The target is a glutaredoxin domain-containing protein, from a family of small redox proteins.

Target sequence: MPKVTIYTTPTCVYCKMTKDFFKENNVTYEEKDVSVDAAARDEMVAKSNQMGVPVIDIDGELTIGFDKERILKLLNINK

The binder is a nanobody, numbered sequentially along its chain, as is the target.

Starting sequence: QVQLQESGGGLVQAGGSLRLSCAASGSDFEDDEYTWYRQAPGKQREWVATMFEDYEIFYASSVEGRFTLSRDNAKNTVYLQMNSLKPEDTAVYYCNLFDPFQQYWGQGTQVTVSS

Backbone model:
Amino acid sequence: MPKVTIYTTPTCVYCKMTKDFFKENNVTYEEKDVSVDAAARDEMVAKSNQMGVPVIDIDGELTIGFDKERILKLLNINK
Amino acid sequence: QVQLQESGGGLVQAGGSLRLSCAASGSDFEDDEYTWYRQAPGKQREWVATMFEDYEIFYASSVEGRFTLSRDNAKNTVYLQMNSLKPEDTAVYYCNLFDPFQQYWGQGTQVTVSS
Repeated sequence: MPKVTIYTTPTCVYCKMTKDFFKENNVTYEEKDVSVDAAARDEMVAKSNQMGVPVIDIDGELTIGFDKERILKLLNINK
Repeated sequence: QVQLQESGGGLVQAGGSLRLSCAASGSDFEDDEYTWYRQAPGKQREWVATMFEDYEIFYASSVEGRFTLSRDNAKNTVYLQMNSLKPEDTAVYYCNLFDPFQQYWGQGTQVTVSS
């Protein structure tokens, strides 16, 4: 099982869509809310060099924004 | 096409103020994130301030209390008010718009703070 982390804000529509997509596909993920967690904000910027959400980390491979095709490819790498 | 145009940069003495503008066209900006980044010569691009889609605003610790991000939706423009400027604020400042699928960048505006 890949390690999946998603950086979000509570009002981010595409963050919700990403989480729904993960739930539909039985993907376990850790969520970090960058609106309240300053350490998570710093972490996201350090990894991605940008502040937009969602940022999706699948075993160290980042996807910026809800790119469903890329996410599906990265999830398949760990079969 | 989304286009961003920065303005308001220039030369200023330490302790002075500047207001940067980022005018956006070609998008519905209600759901977008606006961010200012800056890059000094030979350094990595540094995050400065972000306004999320719900108008929550966050600042890098190096500028918090000195810089203020605001928005005029009628003009599709965000502003970065920079007060108490220091020589280390010298950089090219870039406006960025993120619509969860794409990043859009302005051309940058030079800010130079003399000691």

The site spans the target's T9 to Y14, V34 and S35, helix residue R41, the N49 to V53 loop, and I64 to D67. Every structure and binding effect here is inferred by computation, not observed. Each design modifies the template, meaning the best binder so far.

## Design 1: F58I

What is your verdict on F58I in CDR2: a help, a hindrance, or neither?

Result: Neither, by prediction. The binder's phenylalanine lies against target S35 and R41, whereas isoleucine meets R41 and M51. An aromatic ring seems dispensable here. The template stays.

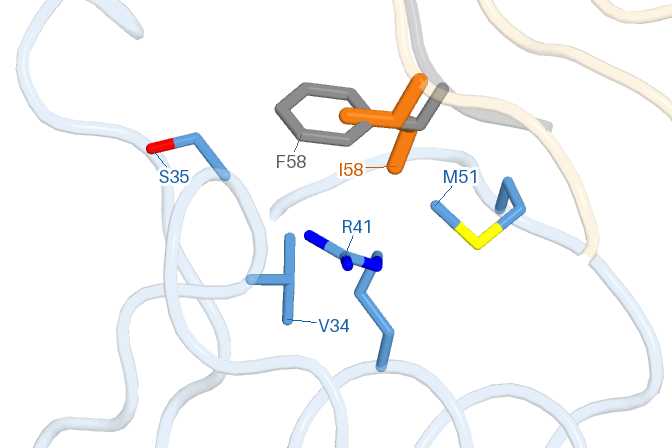
F58I near target S35, R41 and M51, with the old side chain gray, the new orange and the target blue. The close-ups each come from a single predicted structure, whose polar contacts are dashed; the description keeps to bonds found in a majority of the models.

## Design 2: D54Y and F58L

With both D54Y and F58L in CDR2, would the binder lose grip?

Result: No, its predicted grip tightens. Tyrosine gives up aspartate's hydrogen bond to target T11 but still rests against it, and leucine keeps target S35 and R41. Binder E53 gains hydrogen bonds to target T11 and V13; binder W47 reaches target R41, while binder T50 loses target M51. Neither replacement can take sole credit, and both enter the template.

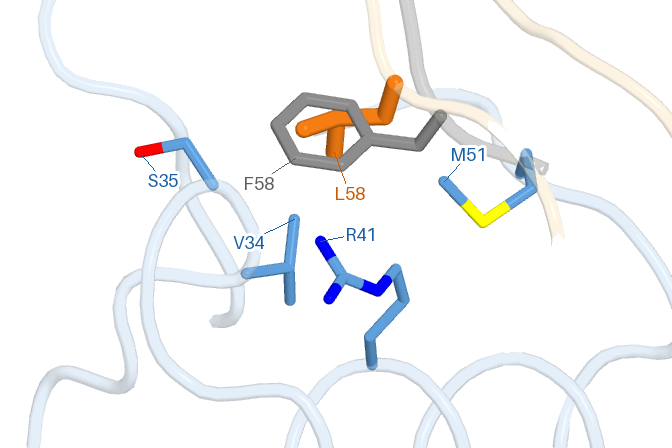
F58L beside target S35, R41 and M51.

## Design 3: F52Y

Is F52Y, in CDR2, going to bind worse?

Result: No, it is predicted to bind better. The ring still sits against target T9 and V53, and packing on target M51 gives way to a hydrogen bond with its backbone. The added hydroxyl probably explains the gain. Y52 joins the template.

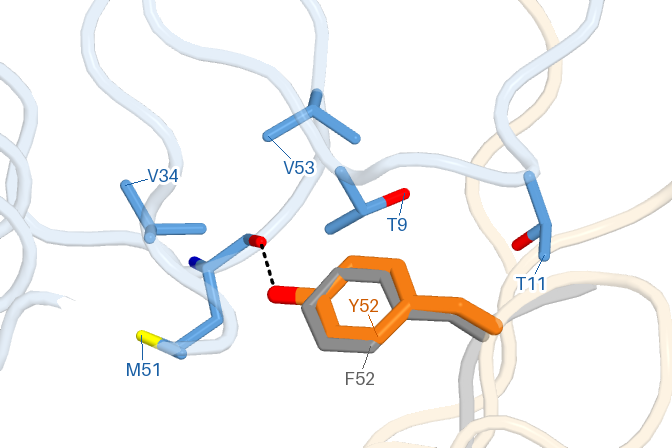
F52Y among target T9, M51 and V53.

## Design 4: Y52R

We need a binder at least as good as the template. Does Y52R clear that bar?

Result: No, the prediction falls far short. No reliable complex emerges, so there are no new contacts to inspect. A flexible, charged chain is presumably a poor substitute for a ring against target T9 and V53. We keep tyrosine.

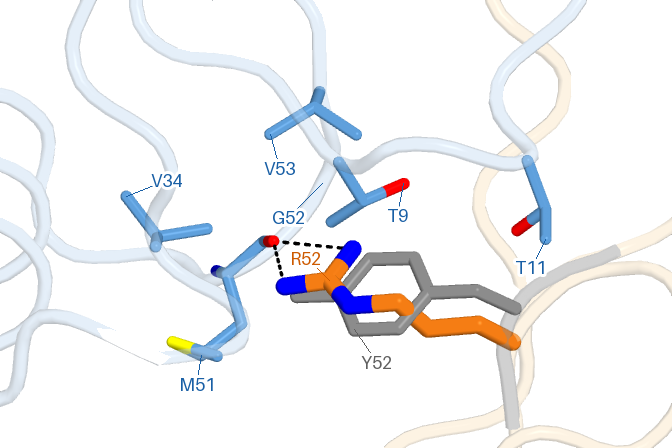
Y52R with target T9, M51 and V53.

## Design 5: E56H

True or false: E56H, in CDR2, would outperform the template.

Result: False, the two tie in the model. Glutamate hydrogen-bonds to target T11 and S35, while histidine leans on target P10 instead. The new packing may offset the lost bonds. E56 stays.

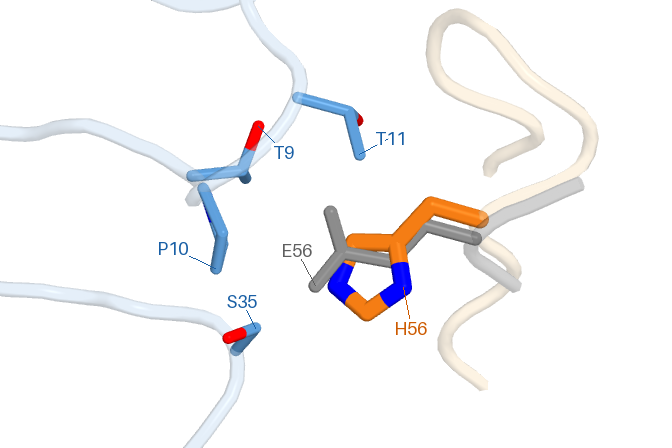
E56H near target P10, T11 and S35.

## Design 6: Y52L

Does Y52L help, hinder, or do neither?

Result: It is a large predicted hindrance. Leucine retains target T9 but loses V53 and the bond to the M51 backbone. Greasiness alone appears insufficient without a ring's breadth and reach. The template is unchanged.

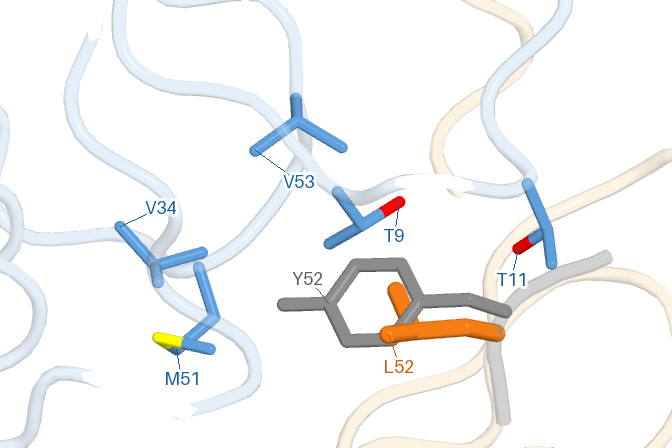
Y52L among target T9, M51 and V53.

## Design 7: P100G

If we made P100G in CDR3, would the grip loosen?

Result: No, the expected grip is about the same. Glycine gives up proline's contact with target Y14, and binder E33 loses target G52. The main-chain hydrogen bond to target F66 survives, needing no side chain. We retain proline.

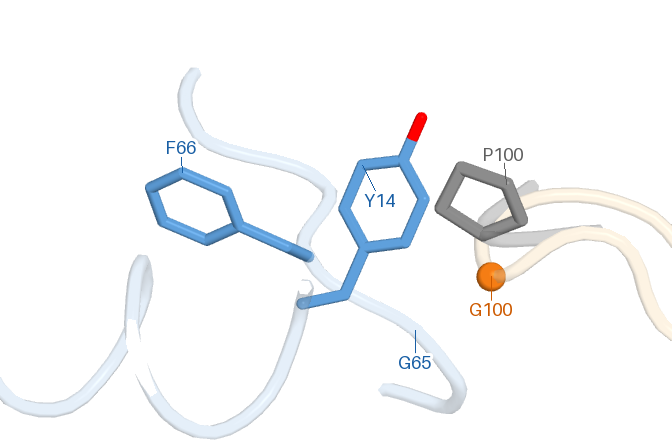
P100G beside target Y14, G65 and F66.

## Design 8: Y52S and P100I

Is Y52S with P100I going to bind worse?

Result: Yes, far worse by prediction, with no trustworthy arrangement on the target. Serine keeps a hydroxyl but lacks the ring that spans target T9 and V53. That makes it the likelier culprit, although the effect of P100I cannot be separated. Neither is kept.

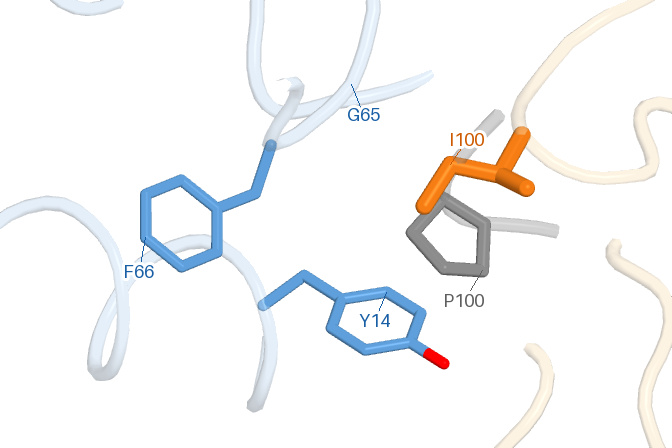
P100I with target Y14, G65 and F66.

## Design 9: Y52L and L58K

Does Y52L with L58K at least match the template?

Result: No, it is predicted to fall far below, and the model finds no dependable complex. Lysine would put positive charge near target R41, but Y52L is already very costly alone, so we cannot judge L58K. The template stands.

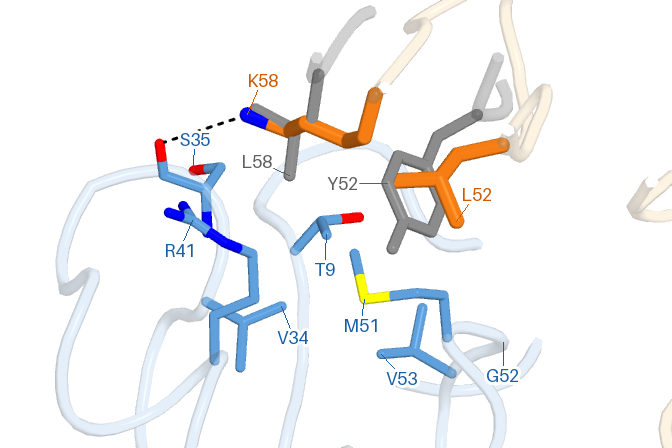
Y52L and L58K with target T9, S35, R41 and V53.

## Design 10: Y52W and L58T

True or false: Y52W with L58T would beat the template.

Result: False, it is expected to underperform. Tryptophan touches target T9, V34, M51 and V53, without tyrosine's hydrogen bond. The smaller threonine holds target R41 but loses S35, and binder W47 also loses target R41. Either replacement could be responsible, and neither carries forward.

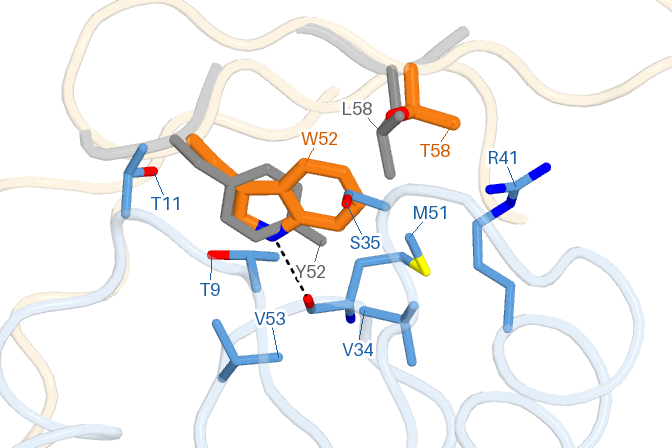
Y52W and L58T near target T9, V34, R41 and M51.

## Design 11: E33Q

Your verdict on E33Q in CDR1: help, hindrance, or neither?

Result: A predicted help. Glutamine keeps glutamate's packing on target V53 and a hydrogen bond to its backbone, while letting go of target G52. Binder E56 gains packing on target T11. A neutral amide may cost less to bury than a carboxylate, and it can donate hydrogen bonds as well as accept them. Q33 enters the template.

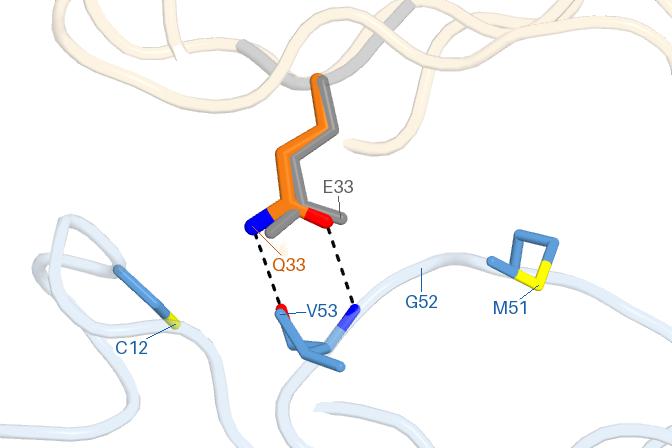
E33Q beside target G52 and V53.

## Design 12: P100M

Would P100M cost the binder its grip?

Result: No, the computed grip holds about level. Methionine rests on target Y14 as proline does, but the main-chain bond to target F66 disappears. Binder E56 gains a bond to the target's T11 backbone, and binder F98 loses target V53. These shifts may cancel. The template remains.

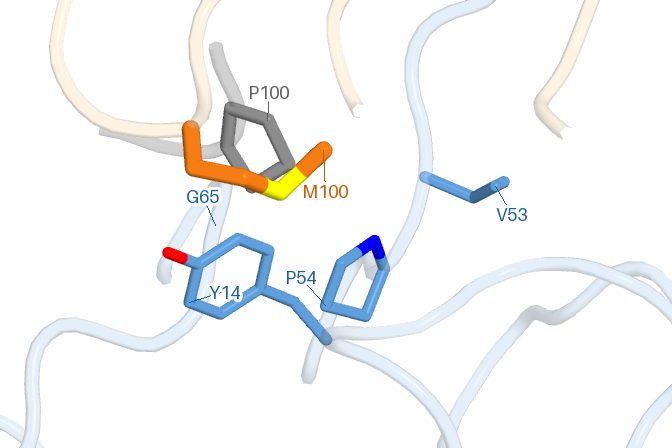
P100M near target Y14, V53 and G65.

## Design 13: T50K

Will T50K, in CDR2, bind worse?

Result: Yes, much worse in the model. Threonine only grazes target M51, whereas lysine presses against it. More contact need not be better: a long, charged chain may crowd this nonpolar spot or be stripped of water there. We keep T50.

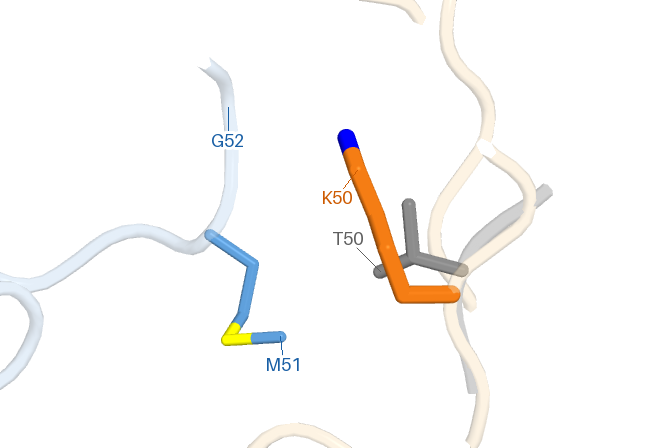
T50K beside target M51 and G52.

## Design 14: Q33I

We again want to equal the template or better it. Does Q33I manage that?

Result: No, it is predicted to fall short. Isoleucine touches target G52 but loses both the packing and the backbone bond at target V53. Its hydrocarbon side chain cannot hydrogen-bond as glutamate and glutamine do, which probably explains the drop. Q33 stays.

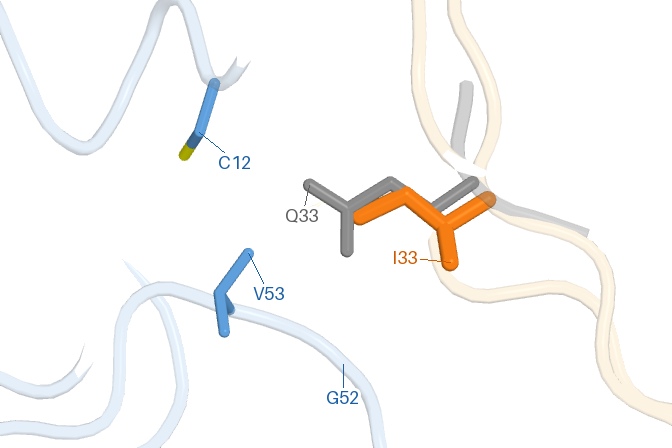
Q33I near target G52 and V53.

## Design 15: D99R and P100M

True or false: D99R with P100M, both in CDR3, would outperform the template.

Result: True, according to the prediction. Methionine keeps both the contact with target Y14 and the main-chain bond to target F66, and binder F101 gains target G65. Since P100M alone ties this template, D99R appears to matter, alone or through the pairing. Yet neither residue at binder position 99 touches the target consistently, so its effect may be indirect, through loop shape or charge. Both enter the template.

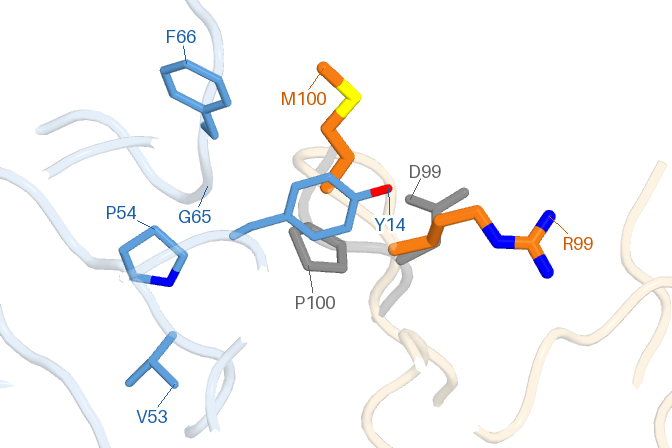
D99R and P100M with target Y14, G65 and F66.

## Design 16: T35D

Is T35D, in CDR1, a help, a hindrance, or neither?

Result: A severe hindrance, by prediction. Both side chains merely brush target M51, but the damage spreads. Binder Q33 loses packing on target V53, and binder R45 and E53 lose bonds to the backbones of target N49 and V13, respectively. A charge in this nonpolar neighbourhood may unsettle the whole fit. T35 stays.

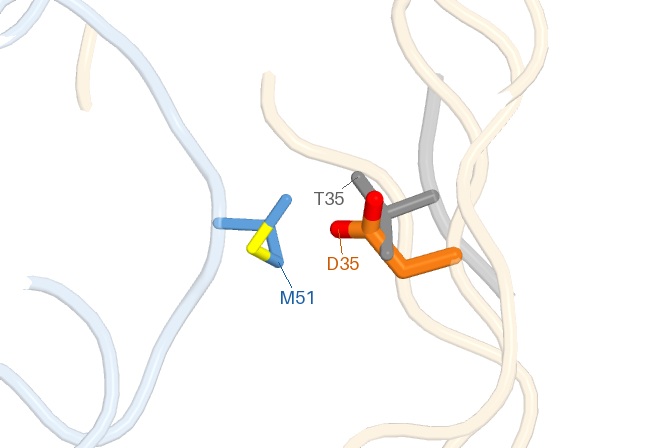
T35D near target M51.

## Design 17: Y52W

Would Y52W on its own loosen the grip?

Result: No, the predicted grip is about equal. Tryptophan keeps target T9 and the bond to the M51 backbone, trading V53 for packing on V34, S35 and M51. Neighbouring binder residues both gain and lose contacts. The tie casts suspicion on L58T in design 10, although that template differed. We keep Y52.

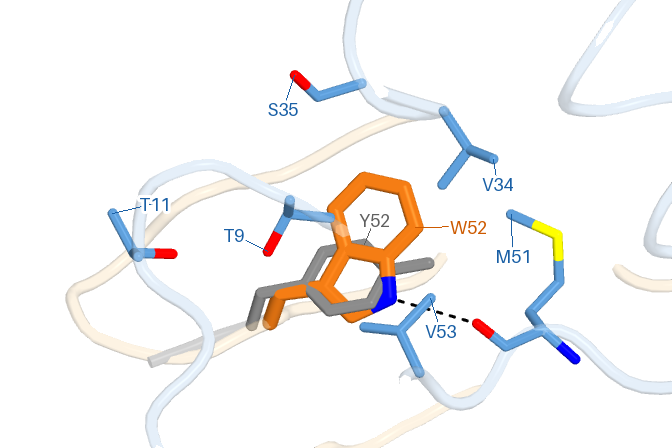
Y52W among target T9, V34, S35 and M51.

## What the target wants

The best binder is design 15, carrying E33Q, F52Y, D54Y, F58L, D99R and P100M. It is predicted to bind far better than the start, with a confidently modelled interface.

Final sequence: QVQLQESGGGLVQAGGSLRLSCAASGSDFEDDQYTWYRQAPGKQREWVATMYEYYEILYASSVEGRFTLSRDNAKNTVYLQMNSLKPEDTAVYYCNLFRMFQQYWGQGTQVTVSS

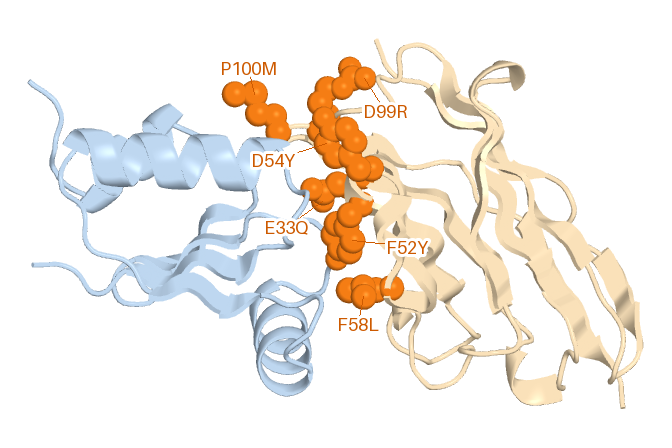
The final complex, with the target pale blue, the binder pale orange and side chains differing from the start as orange spheres.

The predictions favor hydrogen bonds to the target's N49 to V53 backbone, with packing around them. Binder position 52 wants an aromatic ring that can donate a bond to target M51: tyrosine, or tryptophan about equally. Position 33 prefers a neutral amide facing target V53. Binder Y37, R45, W47 and Q103 also engage this loop, and F98 and F101 reach the target's I64 to D67 stretch, though none is varied here.

Around target T11, the favored binder has E53, Y54 and E56, with histidine tolerated at 56. Position 58 accepts a sizeable hydrophobic side chain near target S35 and R41. Position 100 tolerates proline, glycine or methionine, and does best as methionine paired with R99.

The predictions argue against giving up the ring at binder position 52, losing the hydrogen bond at 33, or replacing the small, neutral threonines at 35 and 50 with charged residues beside target M51.